Student: The target is ribosome hibernation promoting factor from Coxiella: MHIQMTGQGVDISPALRELTEKKLHRIQPCRDEISNIHIIFHINKLKKIVDANVKLPGSTINAQAESDDMYKTVDLLMHKLETQLSKYKAKKGDHR

The starting antibody Fv, numbered sequentially along each chain, is: VH: QITLKESGPTLVKPTQTLTLTCTVSGFSVKDYEVHWIRQPPGKALEWLGVIKYDGSKNYNAAFMSRLTITKDNSKNQVVLTMNNMDPVDTATYYCARAFPSRAYLDYWGQGTLVTVSS VL: DIQMTQSPSSLSASVGDRVTITCKASQDIDDKLAWYQQKPGKAPKLLIYDASYRETGVPDRFSGSGYGTDFTFTISSLQPEDIATYFCQQGYSTTWTFGQGTKLEIK

Computed backbone of the complex, before any changes:
Amino acid sequence: MHIQMTGQGVDISPALRELTEKKLHRIQPCRDEISNIHIIFHINKLKKIVDANVKLPGSTINAQAESDDMYKTVDLLMHKLETQLSKYKAKKGDHR
Amino acid sequence: QITLKESGPTLVKPTQTLTLTCTVSGFSVKDYEVHWIRQPPGKALEWLGVIKYDGSKNYNAAFMSRLTITKDNSKNQVVLTMNNMDPVDTATYYCARAFPSRAYLDYWGQGTLVTVSS
Amino acid sequence: DIQMTQSPSSLSASVGDRVTITCKASQDIDDKLAWYQQKPGKAPKLLIYDASYRETGVPDRFSGSGYGTDFTFTISSLQPEDIATYFCQQGYSTTWTFGQGTKLEIK
Repeated sequence: MHIQMTGQGVDISPALRELTEKKLHRIQPCRDEISNIHIIFHINKLKKIVDANVKLPGSTINAQAESDDMYKTVDLLMHKLETQLSKYKAKKGDHR
Repeated sequence: QITLKESGPTLVKPTQTLTLTCTVSGFSVKDYEVHWIRQPPGKALEWLGVIKYDGSKNYNAAFMSRLTITKDNSKNQVVLTMNNMDPVDTATYYCARAFPSRAYLDYWGQGTLVTVSS
Repeated sequence: DIQMTQSPSSLSASVGDRVTITCKASQDIDDKLAWYQQKPGKAPKLLIYDASYRETGVPDRFSGSGYGTDFTFTISSLQPEDIATYFCQQGYSTTWTFGQGTKLEIK
């Protein structure tokens, strides 16, 4: 799994990078099927926003989360990604 | 490799001021939060306070009148000062790391036993 | 301050047993609960964060659950190296607090 992180108008602190990487390396289901993840950090007014683009065999997942705290937003994003990965796993299993 | 190490005196007389230094490696105190925790022999862990990445602090109200936590980002050190020590303050003192805005301590120092007696 | 009450204060168990420890908060702390293992003479080691997530390198037999005020820590099959004192901790409020600990011994 290859992880890319981009800050759009914000710096990615070493702590934010470490936390995000730690959570992405433990993401489930289907972690071993993920080829690439691109994480984008940005701010709109007071909102701390994180976008994710996840490449899977035959599919791409996009998710976004926002809150008043960038570290909290990372947690919210992980929950959204895990929900979408569960849906991907379920659809894949429906035909076999 | 991430480490934290507590250093300072191991014996302090009642009424004296304790000064402990937490020296960290593998991360910068300017980017993370450092907490102080103590444990009297055979007893539960007791949270003392935190200094956050931006230099702001929170102290346990029970110790707030005699506790000061400071840091030096350039030396990668956090300092605990506790005034008016008493024998009940005999404990192992730990420093520990947290991510900003997170509710857990992922790396701990080995601890240093401080004995307060005449 | 938010009080954290662990149950039991101590327990004895055999290798292979399922061990359950509970932690109750005096008020709602969402999922801001951590579990630590402490062996004699050592610093605490983080096992579980945010109520249910295992820290890196923590074996699968350790698990946590709960939200709000009632939290559970489980060792699915006790191993000899799991003999320790276990603490819960809340980080919801500005003052963090620990449970009193649960001492786990071999029968």

All structures and binding effects here are computed estimates, untested by experiment.

True or false: heavy-chain Pro100→Gly with light-chain Tyr53→Arg strengthens binding.

Tutor: False; predicted binding gets far weaker than for the starting design, our baseline. There, heavy-chain Pro100 rests against target Ala15 and Tyr71, while light-chain Tyr53 only grazes target His79. The mutant cannot be placed reliably on the target, and the two substitutions' effects cannot be separated.

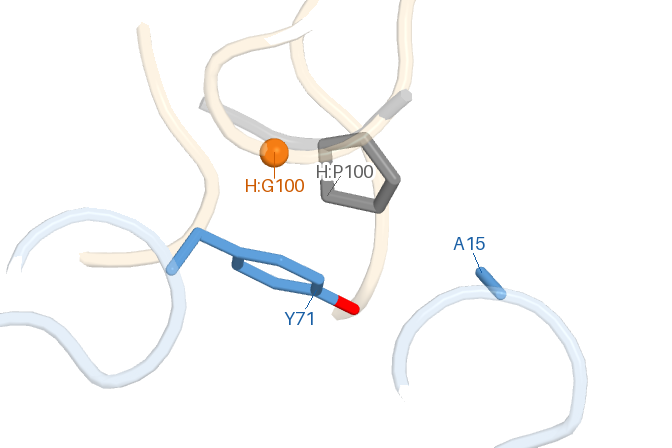
Heavy-chain Pro100→Gly, with the old side chain in gray, the new in orange, and target Ala15 and Tyr71 in blue. In every panel, a dashed line is a polar contact in that particular model; only those that persist from model to model count as bonds in the text.

Student: Does heavy-chain Pro100→Asn alone make a better or a worse binder?

Tutor: A far worse one, by prediction, with no dependable binding position. Proline's ring stiffens the loop and offers a nonpolar surface to target Ala15 and Tyr71. The more flexible, polar asparagine probably gives up both advantages.

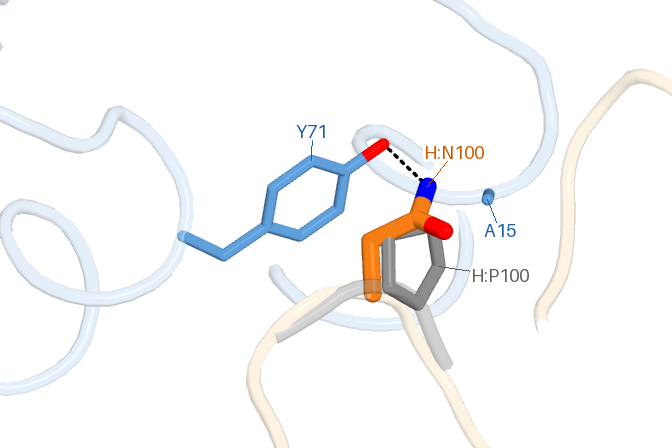
Heavy-chain Pro100→Asn beside target Ala15 and Tyr71.

Student: Does heavy-chain Tyr32→Ser with light-chain Tyr53→Ser make this a better binder?

Tutor: No, it is predicted to be much worse. Heavy-chain Tyr32 lies against target Ala15 and hydrogen-bonds to target Glu18, and serine is probably too short to do either. However, the mutant's placement is uncertain, and the light-chain substitution may contribute.

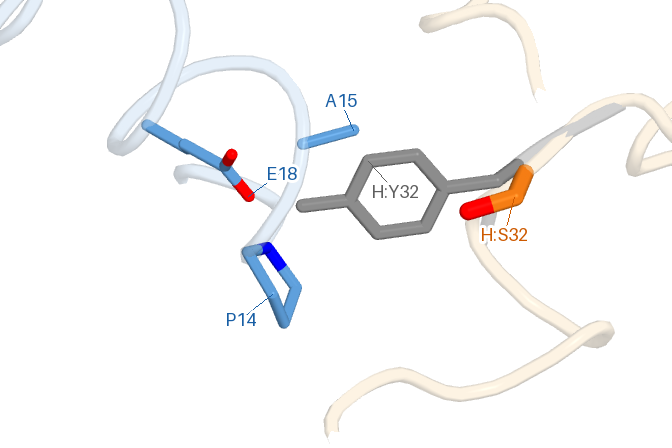
Heavy-chain Tyr32→Ser, overlaid on the baseline pose, with target Pro14, Ala15 and Glu18.

Student: Would the heavy-chain Phe99→Leu mutant outcompete the baseline for the target?

Tutor: Yes, plausibly, and by a large predicted margin. In this third heavy-chain binding loop, Phe99 touches Ala15, Glu18 and Leu19 on a target helix. The smaller leucine keeps only the Glu18 contact, and the antibody shifts. Heavy-chain Tyr53 now hydrogen-bonds to target Asp69 and leans on target Tyr71, while heavy-chain Tyr104 meets target Lys22. Light-chain Asp50 also escapes the like charge of target Asp75.

In exchange, heavy-chain Asp31 leaves target Pro14, and heavy-chain Ser101 loses its hydrogen bond to target Asp69. Removing the ring seems to let the surrounding loops settle better. This mutant becomes the baseline.

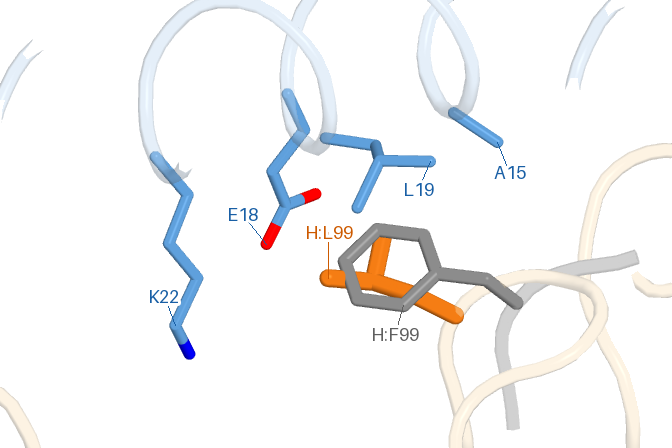
Heavy-chain Phe99→Leu with target Ala15, Glu18, Leu19 and Lys22.

Student: What do heavy-chain Tyr32→Val and Leu99→Glu together do to affinity?

Tutor: They lower predicted affinity sharply, leaving no trustworthy bound arrangement. Valine cannot reproduce tyrosine's hydrogen bond to target Glu18, and glutamate would put a negative charge where leucine touches that same acidic residue. Either could be responsible.

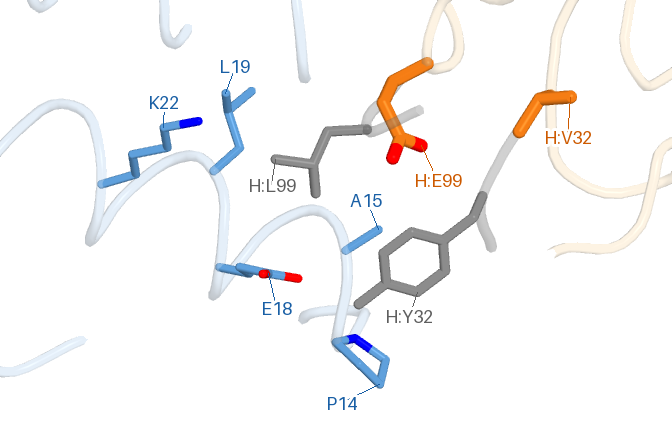
Heavy-chain Tyr32→Val and Leu99→Glu with target Pro14, Ala15, Glu18, Leu19 and Lys22.

Student: Estimate whether heavy-chain Tyr32→Phe with heavy-chain Arg102→Gln improves, impairs or maintains binding.

Tutor: It likely improves binding, the predictions say. Arg102 forms a salt bridge with target Asp75 but brings its positive charge close to target Lys23. Neutral glutamine can both donate and accept hydrogen bonds, and it bonds to both residues while still touching target Leu19. Phe32 trades the hydrogen bond to target Glu18 for packing against it, and retains target Ala15.

Elsewhere, heavy-chain Ser101 regains its bond to target Asp69, and light-chain Asp50 forms a salt bridge with target Lys23. Relief of repulsion is a plausible explanation, though neither substitution is tested alone. Both carry forward into the baseline.

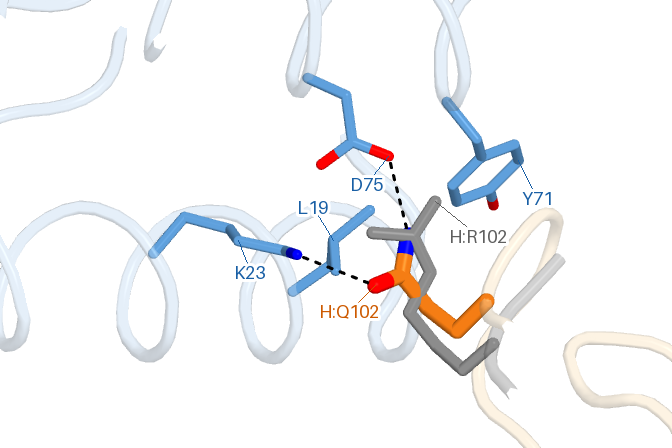
Heavy-chain Arg102→Gln with target Leu19, Lys23, Tyr71 and Asp75.

Student: True or false: heavy-chain Pro100→Gly by itself strengthens binding.

Tutor: False; modelled binding gets much weaker. Proline's snug fit against target Ala15 and Tyr71 gives way to glancing contact with target Leu19 and Tyr71. Glycine alone is enough to do harm, presumably through lost packing and a looser loop.

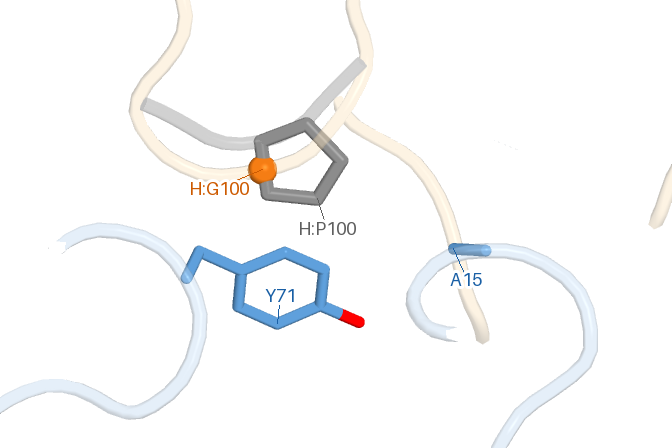
Heavy-chain Pro100→Gly beside target Ala15 and Tyr71.

Student: Is the heavy-chain Pro100→Trp mutant a better or a worse binder?

Tutor: A far worse binder is predicted, with no convincing fit to the target. Tryptophan offers plenty of nonpolar surface, so that alone appears insufficient. The site by target Ala15 and Tyr71 probably suits proline's compact shape and constrained backbone.

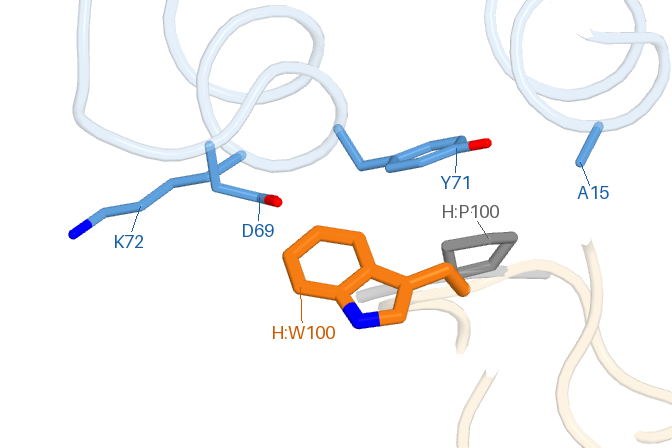
Heavy-chain Pro100→Trp with target Ala15, Asp69, Tyr71 and Lys72.

Student: Does heavy-chain Phe32→Val with light-chain Tyr53→Arg make a better binder?

Tutor: No, a much worse one is expected. Light-chain Tyr53 lies against target Arg26, whereas the new arginine bonds to that residue's backbone and forms a salt bridge with target Glu82. But valine only brushes target Ala15, where phenylalanine covers both it and Glu18.

Despite some other new contacts, heavy-chain Tyr53 loses target Tyr71, heavy-chain Pro100 loses target Ala15, and light-chain Asp50 loses its salt bridge to target Arg26. The new polar contacts apparently cannot offset this wider disruption.

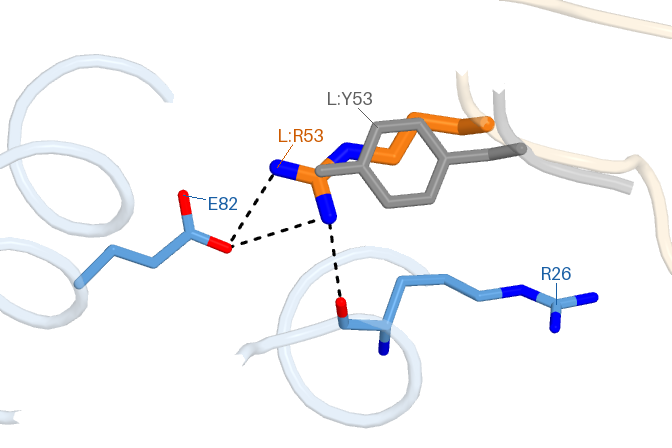
Light-chain Tyr53→Arg with target Arg26 and Glu82.

Student: Would a mutant with heavy-chain Leu99→Phe and Gln102→Ile outcompete the baseline?

Tutor: No, it is predicted to lose. Isoleucine still touches target Leu19 but cannot make glutamine's hydrogen bonds to target Lys23 and Asp75. Phenylalanine adds target Ala15 to leucine's contacts with Glu18 and Leu19, yet heavy-chain Tyr53 leaves target Tyr71, and light-chain Asp50 again approaches the negative target Asp75. Both extra bulk and lost hydrogen bonds may matter.

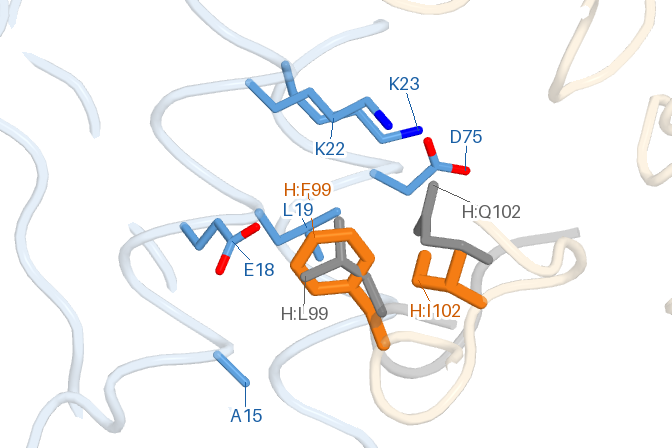
Heavy-chain Leu99→Phe and Gln102→Ile with target Ala15, Glu18, Leu19, Lys23 and Asp75.

Student: What does light-chain Tyr49→Arg do to affinity?

Tutor: It lowers the computed affinity. This framework tyrosine rests against target Lys22. Arginine keeps that contact but places positive charge beside target Lys22 and Arg26, which probably repel it. Heavy-chain Tyr104 also loses its hold on that lysine.

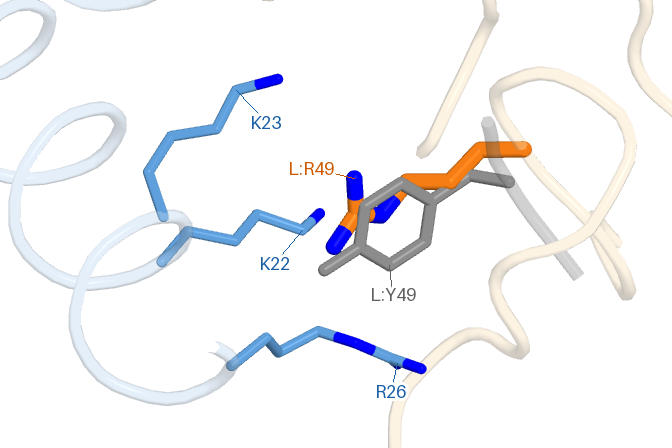
Light-chain Tyr49→Arg with target Lys22, Lys23 and Arg26.

Student: Estimate whether light-chain Asp30→Ser improves, impairs or maintains binding.

Tutor: It is expected to maintain binding. Neither side chain makes lasting contact with the target from this spot in the first light-chain loop, which fits the lack of effect. The baseline keeps aspartate.

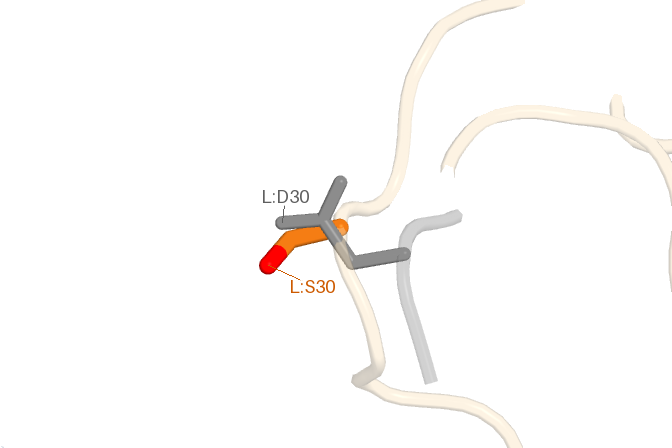
Light-chain Asp30→Ser, with no target residue near enough to draw.

Student: True or false: heavy-chain Phe32→Tyr with light-chain Tyr53→Trp strengthens binding.

Tutor: False; predicted binding is essentially unchanged. Tyrosine restores the hydrogen bond to target Glu18 and touches target Pro14 as well as Ala15. Tryptophan keeps target Arg26 and reaches Gln28, while heavy-chain Tyr104 loses target Lys22. These aromatic exchanges seem tolerated together, though opposing effects could cancel. Neither is kept.

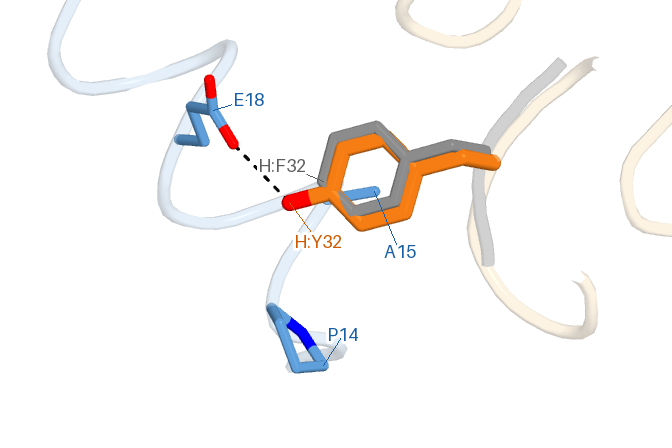
Heavy-chain Phe32→Tyr with target Pro14, Ala15 and Glu18.

Student: Do heavy-chain Tyr53→Arg and Arg97→Tyr give a better or a worse binder?

Tutor: A much worse one in the predictions, with no reliable bound structure. In the baseline, heavy-chain Tyr53 leans on target Tyr71, and heavy-chain Arg97 forms a salt bridge with target Glu18. Removing the aromatic ring, the complementary charge or both could explain the decline.

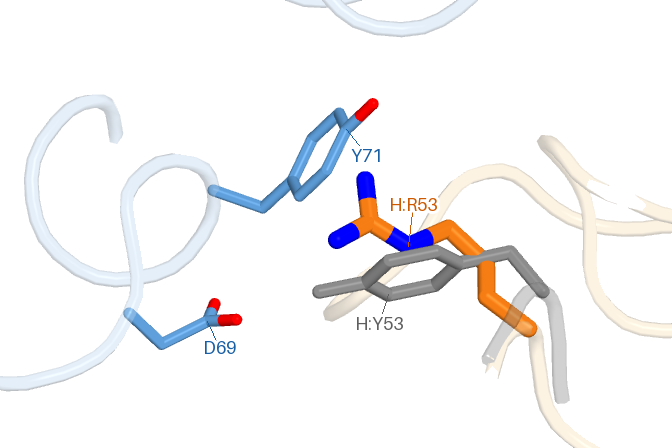
Heavy-chain Tyr53→Arg, overlaid on the baseline pose, with target Asp69 and Tyr71.

Student: Do heavy-chain Asp31→Ile and Pro100→Asn make a better binder?

Tutor: No, it is predicted to be far worse, and its placement is uncertain. Asp31 only skims target Ser13, Pro14, Ala15 and Tyr71. Losing proline's packing is the likelier cause, since asparagine alone badly hurts the starting design, but isoleucine's own effect is unknown.

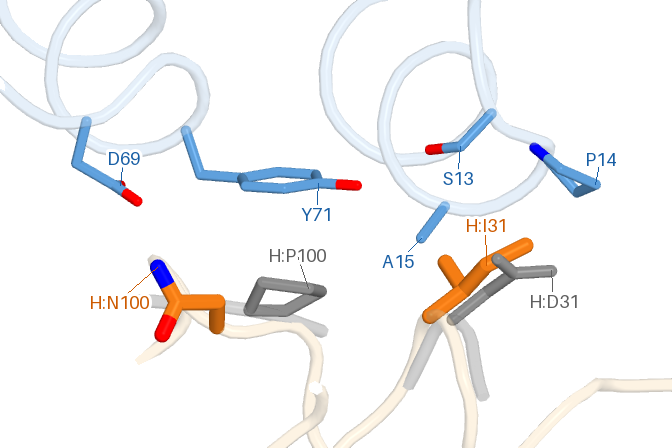
Heavy-chain Asp31→Ile and Pro100→Asn, overlaid on the baseline pose, with target Ser13, Pro14, Ala15, Asp69 and Tyr71.

Student: Would heavy-chain Leu99→Trp with light-chain Tyr53→Asp outcompete the baseline?

Tutor: No, it is predicted to lose heavily. Tryptophan adds contact with target Ala15, but heavy-chain Phe32 and Arg97 both lose target Glu18, and heavy-chain Tyr53 loses target Tyr71. The short aspartate hardly reaches target Arg26, despite their opposite charges. Light-chain Lys32 gains a salt bridge to target Asp75, though light-chain Asp50 also nears that negative charge. Bulk at heavy-chain 99 may again displace its neighbors, with lost light-chain packing adding to the cost.

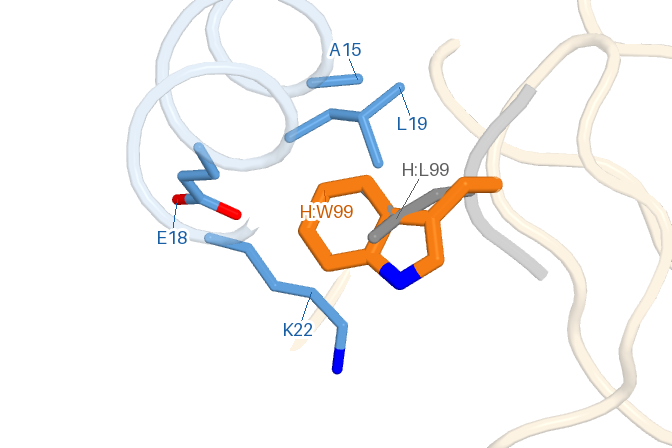
Heavy-chain Leu99→Trp with target Ala15, Glu18, Leu19 and Lys22.

Student: Which design is best overall?

Tutor: The one carrying heavy-chain Tyr32→Phe, Phe99→Leu and Arg102→Gln. It has a confidently modelled interface and is predicted to bind far better than the start.

Its sequence is: VH: QITLKESGPTLVKPTQTLTLTCTVSGFSVKDFEVHWIRQPPGKALEWLGVIKYDGSKNYNAAFMSRLTITKDNSKNQVVLTMNNMDPVDTATYYCARALPSQAYLDYWGQGTLVTVSS VL: DIQMTQSPSSLSASVGDRVTITCKASQDIDDKLAWYQQKPGKAPKLLIYDASYRETGVPDRFSGSGYGTDFTFTISSLQPEDIATYFCQQGYSTTWTFGQGTKLEIK

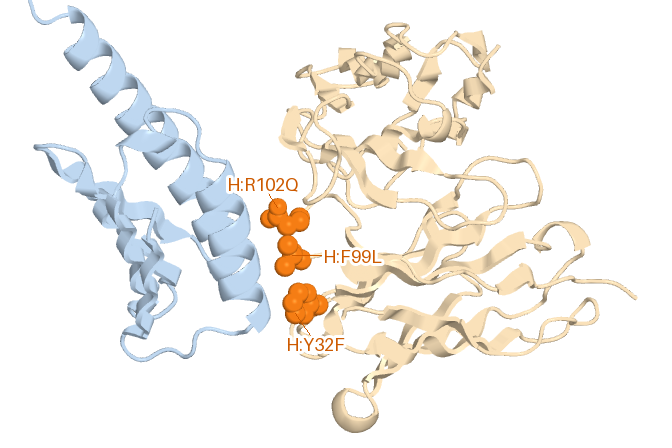
The final complex, with the target pale blue, the binder pale orange, and side chains that differ from the start as orange spheres.

Student: What does this target want from a binder?

Tutor: The predictions favor closely fitted packing around target Ala15, Glu18, Leu19 and Tyr71. On the heavy chain, that means proline at 100, leucine rather than a large ring at 99, and an aromatic residue at 32, with Tyr53 alongside. They also favor keeping the heavy-chain polar partners: Arg97 for target Glu18, Ser101 for target Asp69, and neutral Gln102 between target Lys23 and Asp75. Several of these preferences rest only on contacts or paired substitutions.

The target's positive patch of Lys22, Lys23 and Arg26 is met by acidic light-chain Asp50 and Glu55, and by the rings of light-chain Tyr49 and Tyr53 and heavy-chain Tyr104. The predictions argue against adding positive charge beside that patch, shrinking heavy-chain 32, crowding heavy-chain 99 or replacing heavy-chain Pro100.